The starting design is a helical minibinder of 82 residues, modelled against the ribosomal silencing factor RsfS from Spirochaeta africana. Every structure and binding verdict here comes from computation, with no experiment behind it.

Target sequence: MEGEKLMKYDTQKIVTEAAEKIAEQAGKKTVALNVSAISGYTDYLIITTVQSHAQLQGLMNMLDDFLAAHDVQTRNPTKRPKDDQWAYVDCGDFVIHIMRPEARTFYELERLWHEAEVVYSQSADA

Starting binder sequence: SRDLAELFARKLRRFVPLSEEQVELGIQAYREYLEEARREGEFDEVEAYIMMPEIQALLEEGASLEEIRRMIREFREARREQ

Modelled complex:
């Protein structure tokens, strides 16, 4: 219980590295936000967009390896909606949102970062 | 500011093959969650967004209102103990 949180990580560094790996693999419009001033649930959000079920599965597999390598425990993400519109990985100190483009537009999560510090932002130009 | 329950309702109707009855059942549970969280001084917008896919998953499995309420209660209790 308390022993599960004995190690302290440089969370922002881990978040930045995760966001970079997400963007390198398949994530589009990837951003990481420090939400600690506006939320008690978590300290950081990573928000990214995938274009297909295969991209979603690839990112989830890479994230499993990445998080294990950093000794980051996750909450069980197995309750994802079946339509692949929106998946998330709850890492406690940060949460990763992986969304299809249409879901990302509808939920307007980007409004959150008008009040949050941006700690990573993927270049959008092509 | 956007009404989160209305946002959730529109998404369910557009992307998920649910009956209108199922959509309304999920939105009722979500509004109750929001009201309780606000009343208890525990409202958190990040948590509120995460609750949407949690409720959707149960709706897709045919869950009753009581089953969704139980999941919400368990979700919030688990978060408090961390």
């Amino acid at each position: 219980m308390e022993g599960e949180k004995l190690m302290k990580y440089d969370t922002q560094k881990i978040v930045t590295e995760a966001a970079e790996k997400i963007a390198e693999q398949a994530g589009k419009k990837t951003v990481a936000l420090n939400v600690s001033a506006i939320s008690g649930y978590t300290d950081y959000l990573i928000i990214t967009t995938v274009q297909s079920h295969a991209q979603l599965q690839g990112l989830m597999n890479m994230l499993d390896d990445f998080l294990a390598a950093h000794d980051v425990q996750t909450r069980n993400p197995t309750k994802r909606p079946k339509d692949d519109q929106w998946a998330y990985v709850d890492c406690g100190d940060f949460v990763i949102h992986i969304m299809r483009p249409e879901a990302r537009t509808f939920y307007e999560l980007e409004r959150l970062w008008h009040e949050a510090e941006v700690v990573y932002s993927q270049s959008a130009d092509a | 500011s956007r009404d989160l329950a209305e946002l959730f309702a529109r998404k369910l109707r557009r992307f998920v093959p649910l009956s209108e009855e199922q959509v309304e059942l999920g939105i009722q549970a979500y509004r109750e969650y929001l009201e309780e969280a606000r009343r208890e001084g525990e409202f958190d917008e990040v948590e509120a967004y995460i609750m949407m896919p949690e409720i959707q998953a149960l709706l897709e499995e045919g869950a009753s209102l009581e089953e969704i309420r139980r999941m919400i209660r368990e979700f919030r209790e688990a978060r408090r103990e961390q």

The binder's helix 3 lies across the target's strand residues Trp86, Tyr88 and Val95, and the loop leading into it meets the target's Ser39–Tyr41 loop. Binder helix 1 rests on the target's Phe106 and Tyr107, while helix 4 reaches the target's Tyr41. Each variant is built from, and compared with, the best design so far, called the incumbent.

The replacement under evaluation is p.Leu25Ala, and the resulting binder is predicted to be tighter than the starting design. Position 25, in helix 2, makes no lasting contact with the target as either residue. Elsewhere, binder Glu54 gains the target's Pro77, and binder Arg79 takes over from Gln82 against the target's Arg75. Any benefit is presumably indirect. Ala25 is carried forward.

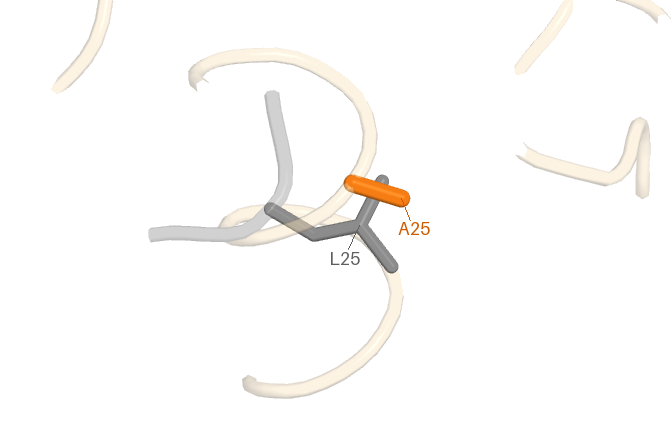
The site of p.Leu25Ala, with the old side chain gray and the new one orange; target residues, blue in these close-ups, are too distant to appear here. The close-ups each come from a single predicted structure, whose polar contacts are dashed; the text counts only contacts that most of the models share.

Introduced into the incumbent, p.Arg14Lys and p.Ile50Asn produce a predicted loss in binding. In helix 1, Lys14 forms a salt bridge with the target's Glu102, which Arg14 only grazes in the incumbent. In helix 3, Asn50 keeps the target's Tyr88 and hydrogen-bonds to its His97, but gives up isoleucine's packing against target Tyr41 and Val95. A polar amide may suit this hydrophobic patch poorly, though the paired replacements cannot be separated.

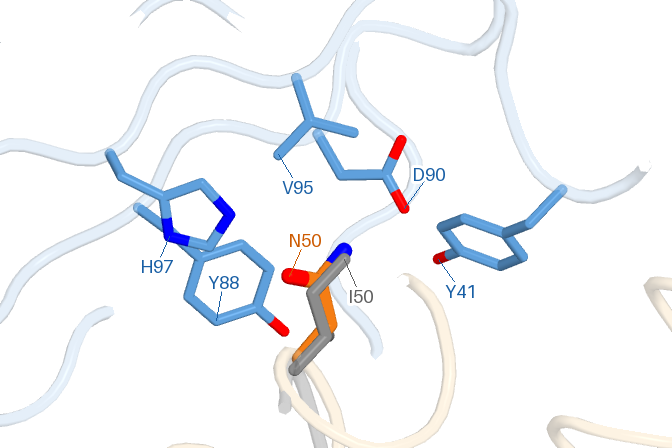
Position 50 in p.Ile50Asn, with target Tyr41, Tyr88, Val95 and His97.

Compared with the incumbent, a binder carrying p.Glu47Val and p.Arg79Phe is expected to bind far more loosely. No reliable pose emerges, so only the old contacts can guide us. Glu47 in helix 3 rests against the target's Tyr41, while Arg79 in helix 4 hydrogen-bonds to that tyrosine and forms a salt bridge with the target's Asp90. Phenylalanine can form neither bond, but Val47 may share the blame.

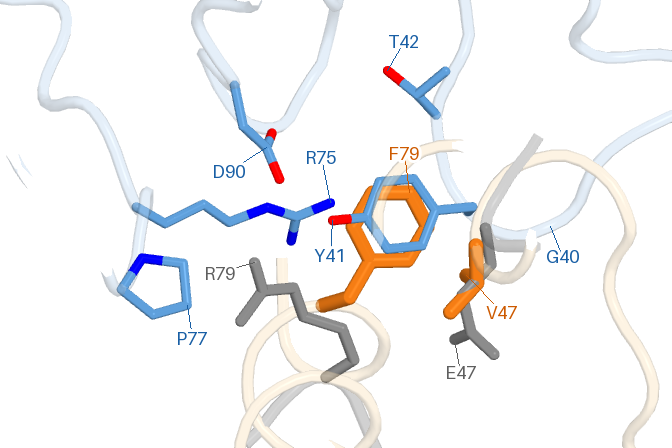
The p.Glu47Val and p.Arg79Phe variant laid onto the earlier pose, near target Tyr41, Arg75 and Asp90.

The variant with p.Leu7Met and p.Glu54Asp is modelled as a worse binder than the incumbent. In helix 1, Leu7 lies against the target's Phe106 and Tyr107, whereas Met7 trades Phe106 for target Glu108. In helix 3, the shorter Asp54 retains the hydrogen bond to the target's Tyr88 but no longer reaches its Pro77. Either loss of packing could matter.

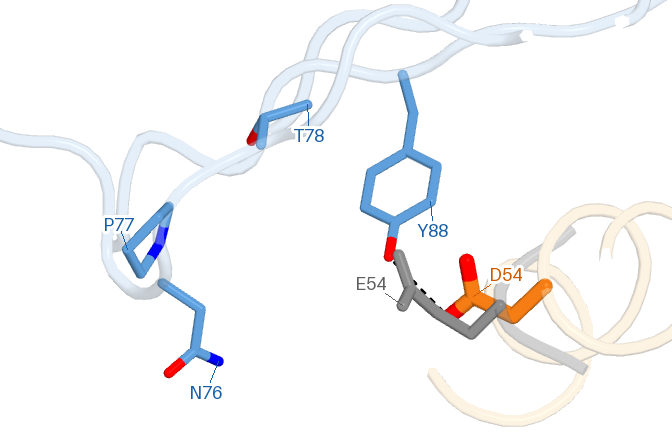
Position 54 in p.Glu54Asp, with target Pro77, Thr78 and Tyr88.

When it comes to p.Glu81Arg, predicted binding gets better. Glu81, near the binder's C-terminus, has no settled partner. Arg81 lies against the target's Tyr41 and forms salt bridges with its Asp43 and Asp93, and binder Arg79 gains a hydrogen bond to target Tyr88. Reversing the charge beside acidic target residues plausibly turns repulsion into attraction. This variant becomes the incumbent.

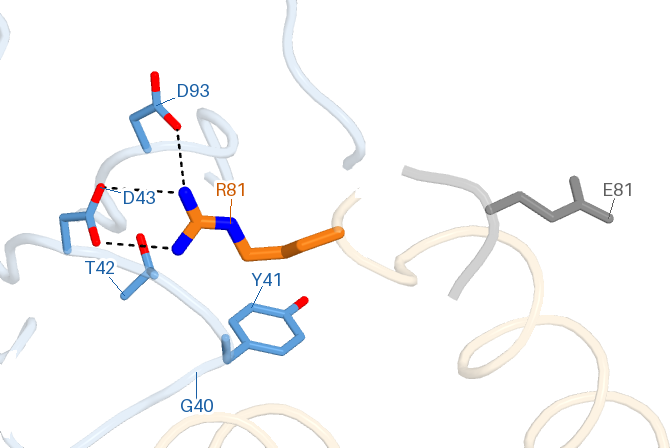
The p.Glu81Arg site, with the old binder laid onto the new pose, beside target Tyr41, Asp43 and Asp93.

Following p.Glu61Met, the binder is predicted to hold the target more weakly. Glu61, in helix 3, lies against the target's Lys79, whereas methionine finds no stable partner. An acid probably suits this lysine-bearing target loop better than a neutral, hydrophobic side chain does.

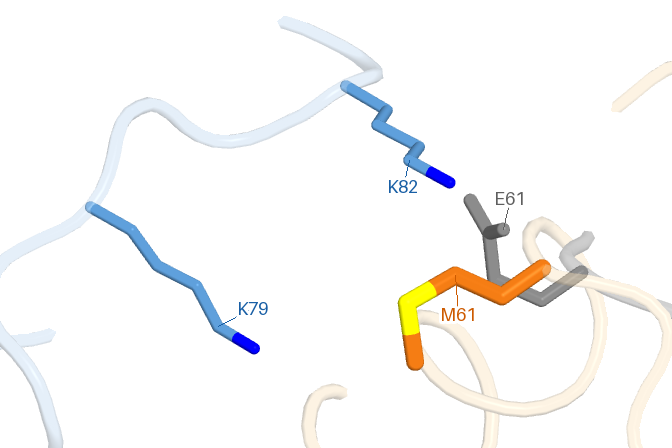
The p.Glu61Met site, with target Lys79 and Lys82.

With p.Asp44Gly under evaluation, the result is a far looser binder in the prediction, and its placement is uncertain. Asp44, in the loop before helix 3, hydrogen-bonds to the target's Ser39 and to the backbone of its Gly40 and Tyr41. A carboxylate is well suited to gathering such a cluster of donors. Glycine removes it and adds flexibility, probably freeing an anchor point.

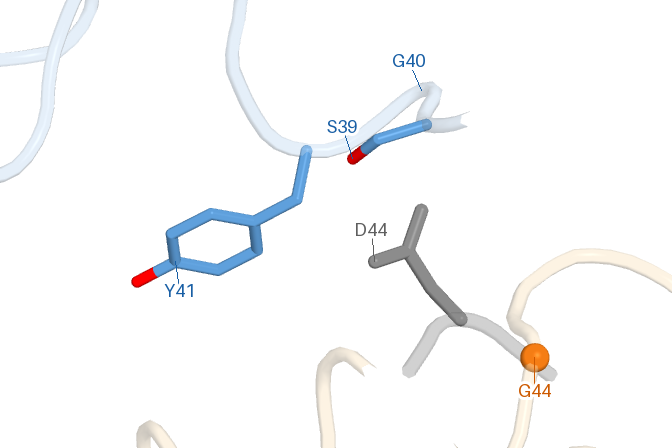
The p.Asp44Gly variant laid onto the earlier pose, beside target Ser39, Gly40 and Tyr41.

Placed in the incumbent, p.Pro53Arg produces a loss in computed binding. Pro53, in helix 3, nestles among the target's Pro81, Trp86 and Tyr88. The variant adopts a different pose, with Arg53 against the target's Phe106 and Tyr107 and hydrogen-bonded to the Phe106 backbone. The original site seems to suit a compact, nonpolar ring better than a long, charged chain.

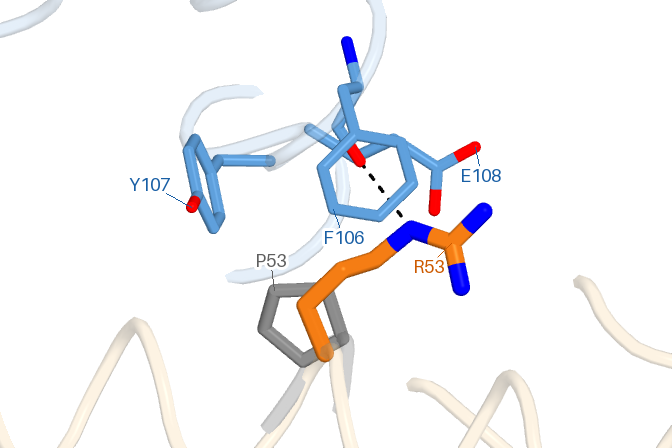
The p.Pro53Arg site, with the old binder laid onto the new pose, near target Phe106, Tyr107 and Glu108.

Set against the incumbent, p.Ile50Thr gives looser predicted binding. Threonine still touches the target's Tyr41 and Tyr88, but exchanges target Val95 for His97, and binder Arg81 loses the target's Tyr41 and Asp43. Like asparagine earlier, this smaller, more polar residue misses Val95. Because it is tested alone, it gives firmer evidence that the site favors isoleucine's hydrophobic bulk.

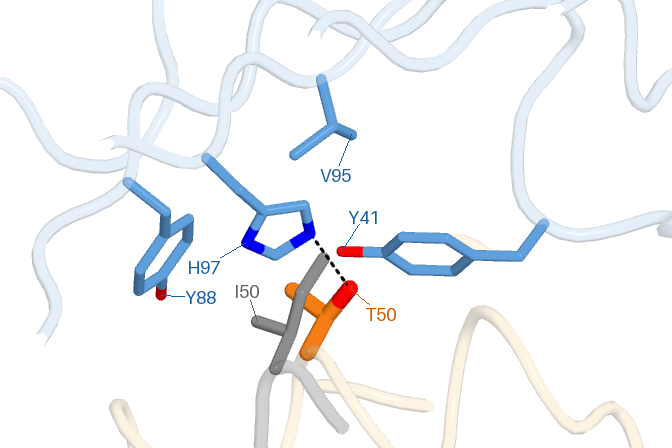
The p.Ile50Thr site, among target Tyr41, Tyr88, Val95 and His97.

Toward this target, the p.Arg14Glu variant is a better predicted binder than the incumbent. Arg14 only brushes the target's Phe106, and Glu14 makes no persistent contact. The backbone of binder Glu60 gains a hydrogen bond to target Lys82, yet binder Arg81 loses its salt bridges and its packing on target Tyr41. These contacts do not explain the gain, and they suggest that Arg81's bridges are dispensable. Glu14 is kept.

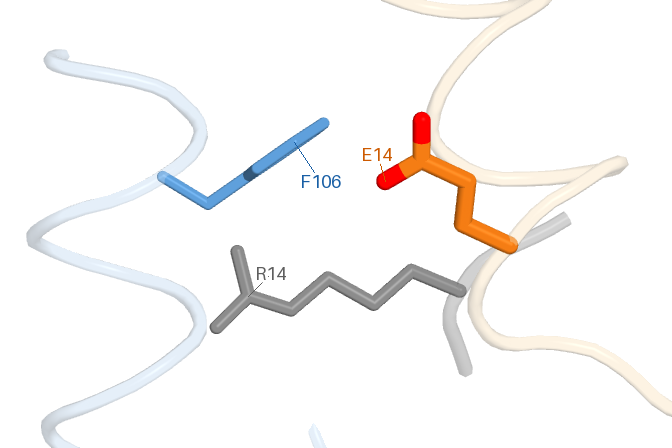
The p.Arg14Glu site, beside target Phe106.

As for p.Lys11Arg together with p.Glu60Asp, modelled binding improves. In helix 1, Arg11 keeps lysine's packing on the target's Phe106 and Tyr107 but moves the salt bridge from target Asp83 to Glu102. In helix 3, Asp60 preserves the hydrogen bonds with the target's Lys82, no longer touches its Pro81, and escapes a close approach to its like-charged Asp83. Better charge pairing at either site could be responsible. Both replacements pass into the new incumbent.

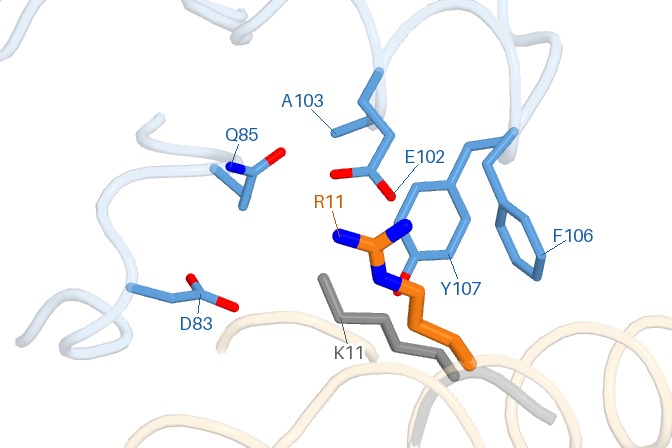
Position 11 in p.Lys11Arg, with target Asp83, Glu102, Phe106 and Tyr107.

After p.Gln56Val, the binder is expected to bind more weakly. Gln56, in helix 3, lies against the target's Pro81 and hydrogen-bonds to its Asp83. Valine, short and nonpolar, does neither. Binder Pro53, Ala57 and Asp60 also lose contacts along that target loop, and new ones at target Thr78 apparently fail to compensate.

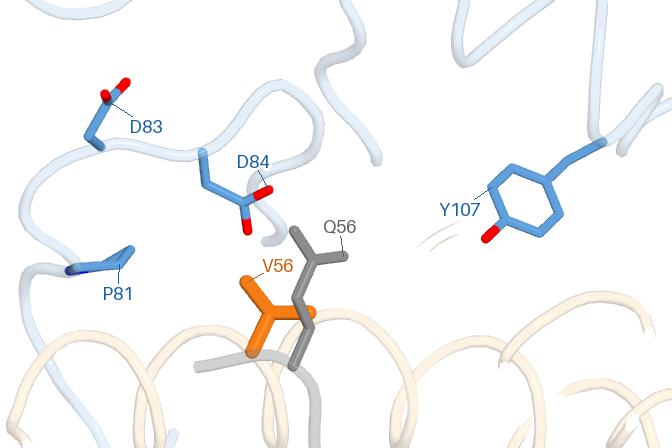
The p.Gln56Val site, with target Pro81 and Asp83.

Here p.Glu54Asp and p.Phe75Lys are evaluated together, and the resulting binder is predicted to be much looser. Asp54 retains the hydrogen bond to the target's Tyr88 but loses the packing, while Lys75 in helix 4 abandons phenylalanine's contact with target Tyr41. The pose shifts, taking binder Arg11 and Phe15 off the target's Phe106, and Met52 off its Trp86. Losing the aromatic ring may be costly, but Asp54, present in both this and an earlier weaker variant, is never tested alone.

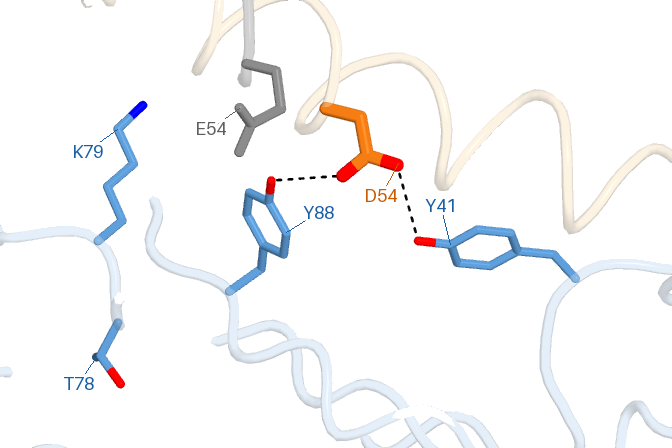
Position 54 in p.Glu54Asp, with target Tyr41, Thr78, Lys79 and Tyr88.

Introduced into the incumbent, p.Tyr49Gly produces a large predicted loss in binding. Tyr49, in helix 3, covers the target's Trp86 and Leu109, while glycine scarcely reaches Trp86. Binder Val46, Pro53 and Ala57 lose contacts too. Removing the ring probably leaves a hydrophobic gap, and glycine may also loosen the helix that carries these neighbors.

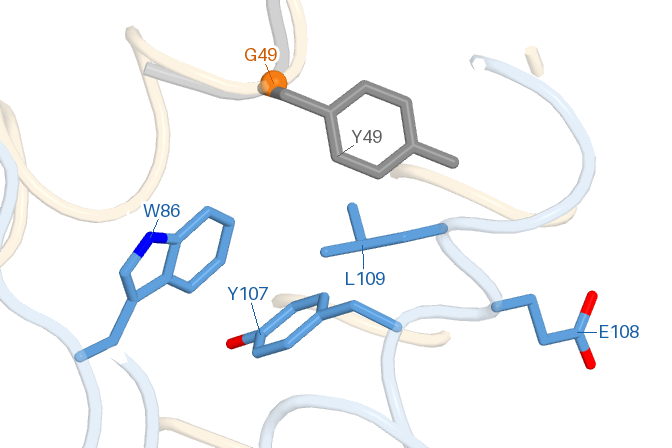
The p.Tyr49Gly site, with target Trp86, Tyr107 and Leu109.

Relative to the incumbent, p.Asp44Phe yields far looser computed binding, with no dependable pose. Phenylalanine offers bulk but no side-chain acceptor for the target's Ser39 or the backbone of its Gly40 and Tyr41. Since glycine fares similarly, the likely common cause is the missing carboxylate.

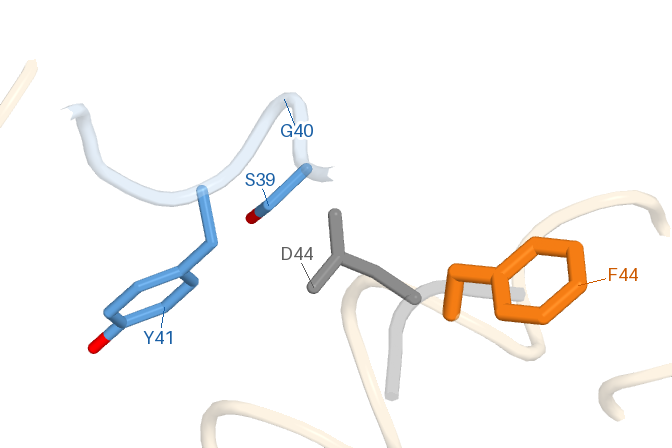
The p.Asp44Phe variant laid onto the earlier pose, beside target Ser39, Gly40 and Tyr41.

The variant combining p.Glu61His and p.Arg79Glu is modelled as a much worse binder. His61 touches the target's Lys79 and Lys82 but lacks glutamate's salt bridge to Lys82. Binder Glu79 still rests on the target's Tyr41, but loses the hydrogen bond to it, the contact with target Arg75 and the salt bridge with target Asp90. Each replacement removes a charge pair, so both may contribute.

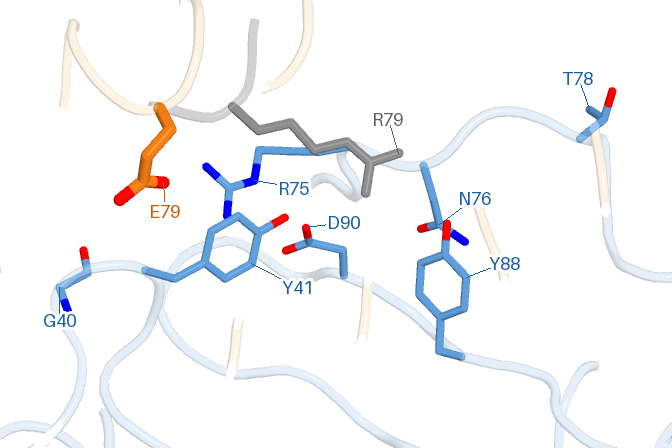
Position 79 in p.Arg79Glu, with target Tyr41, Arg75 and Asp90.

When it comes to p.Arg79Gln, predicted binding gets far worse, and the binder cannot be placed with confidence. This variant isolates position 79. Glutamine can hydrogen-bond, but is shorter than arginine and has no charge to pair with the target's Asp90. Together with the phenylalanine and glutamate variants, it points to a need for a long, positive side chain.

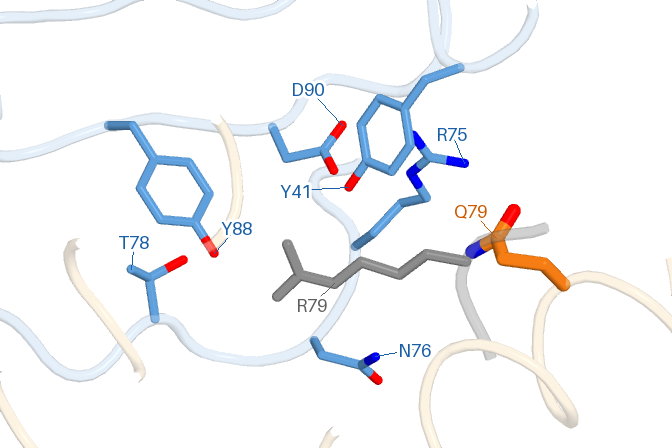
The p.Arg79Gln variant laid onto the earlier pose, near target Tyr41, Arg75 and Asp90.

Following p.Phe8Ser, the binder is expected to bind far more weakly, again without a trustworthy pose. Phe8, in helix 1, only skims the target's Tyr107, so direct contact hardly accounts for the drop. The ring may instead support the binder's own core, which a small, polar serine would do poorly.

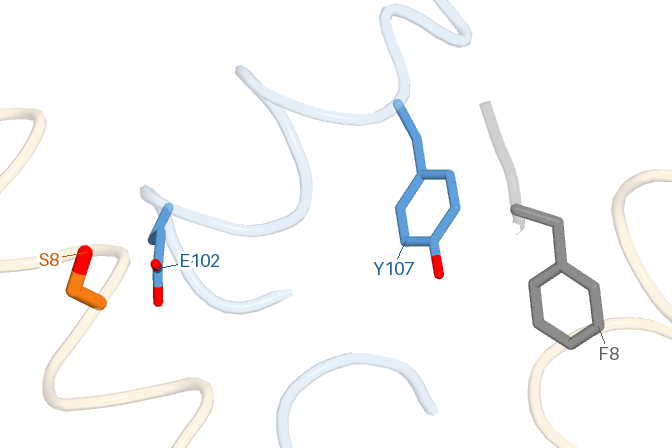
The p.Phe8Ser variant laid onto the earlier pose, near target Glu102 and Tyr107.

With p.Phe15Pro and p.Ile50Val under evaluation, the predicted binder is much looser than the incumbent. Phe15 lies against the target's Glu102 and Phe106; proline loses both and may distort helix 1. Val50 keeps the target's Tyr41 and Tyr88 but, like the other substitutes at this position, misses its Val95. Binder Pro53, Gln56 and Ala57 also lose contacts with the target's Arg80–Asp83 stretch. Neither replacement can be singled out.

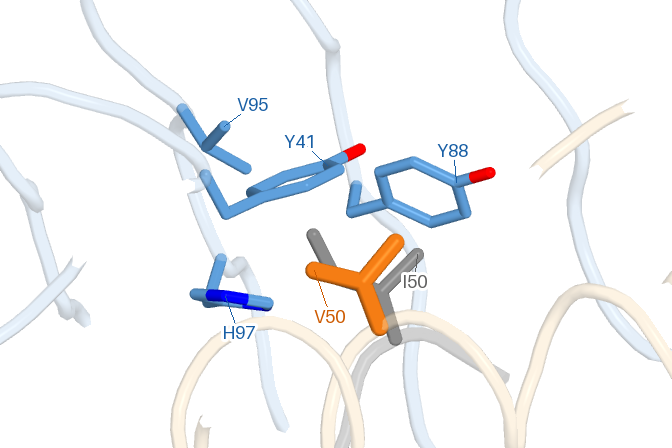
Position 50 in p.Ile50Val, with target Tyr41, Tyr88, Val95 and His97.

The best design overall carries p.Lys11Arg, p.Arg14Glu, p.Leu25Ala, p.Glu60Asp and p.Glu81Arg. It is predicted to bind far better than the start, with a confidently modelled interface.

Final binder sequence: SRDLAELFARRLREFVPLSEEQVEAGIQAYREYLEEARREGEFDEVEAYIMMPEIQALLDEGASLEEIRRMIREFREARRRQ

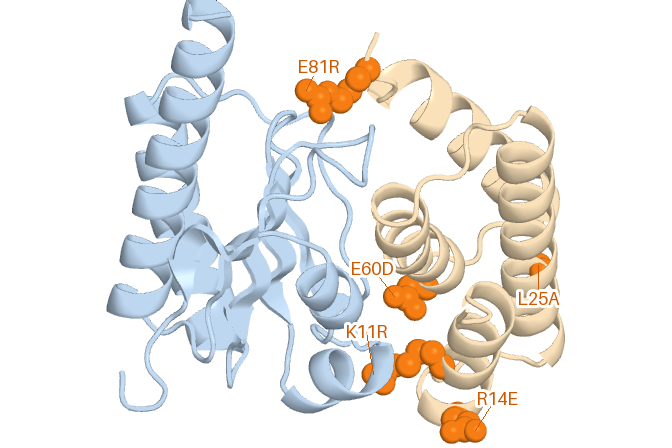
The final complex, with the target pale blue, the binder pale orange and the side chains that differ from the start as orange spheres.

The predictions favor a binder with a well-filled hydrophobic center held between polar anchors. In binder helix 3, that means aromatic Tyr49 over the target's Trp86 and Leu109, Ile50 reaching the target's Val95, and compact Pro53 among the target's Pro81, Trp86 and Tyr88. The clearest anchors are binder Asp44, accepting hydrogen bonds from the target's Ser39–Tyr41 loop, and binder Arg79, spanning the target's Tyr41 and Asp90.

Around the edge, the predictions favor binder Gln56 as a partner for the target's Asp83 and an acid at binder position 61 facing the target's lysines. Binder Leu7, Arg11 and Phe15 cover the target's Phe106, Phe75 meets its Tyr41, and Glu54 meets its Tyr88, although the evidence for these comes from paired replacements. The changes to avoid are shrinking the central hydrophobic side chains or making them polar, removing either anchor's charge, and stripping away a ring such as binder Phe8 merely because it makes little contact with the target.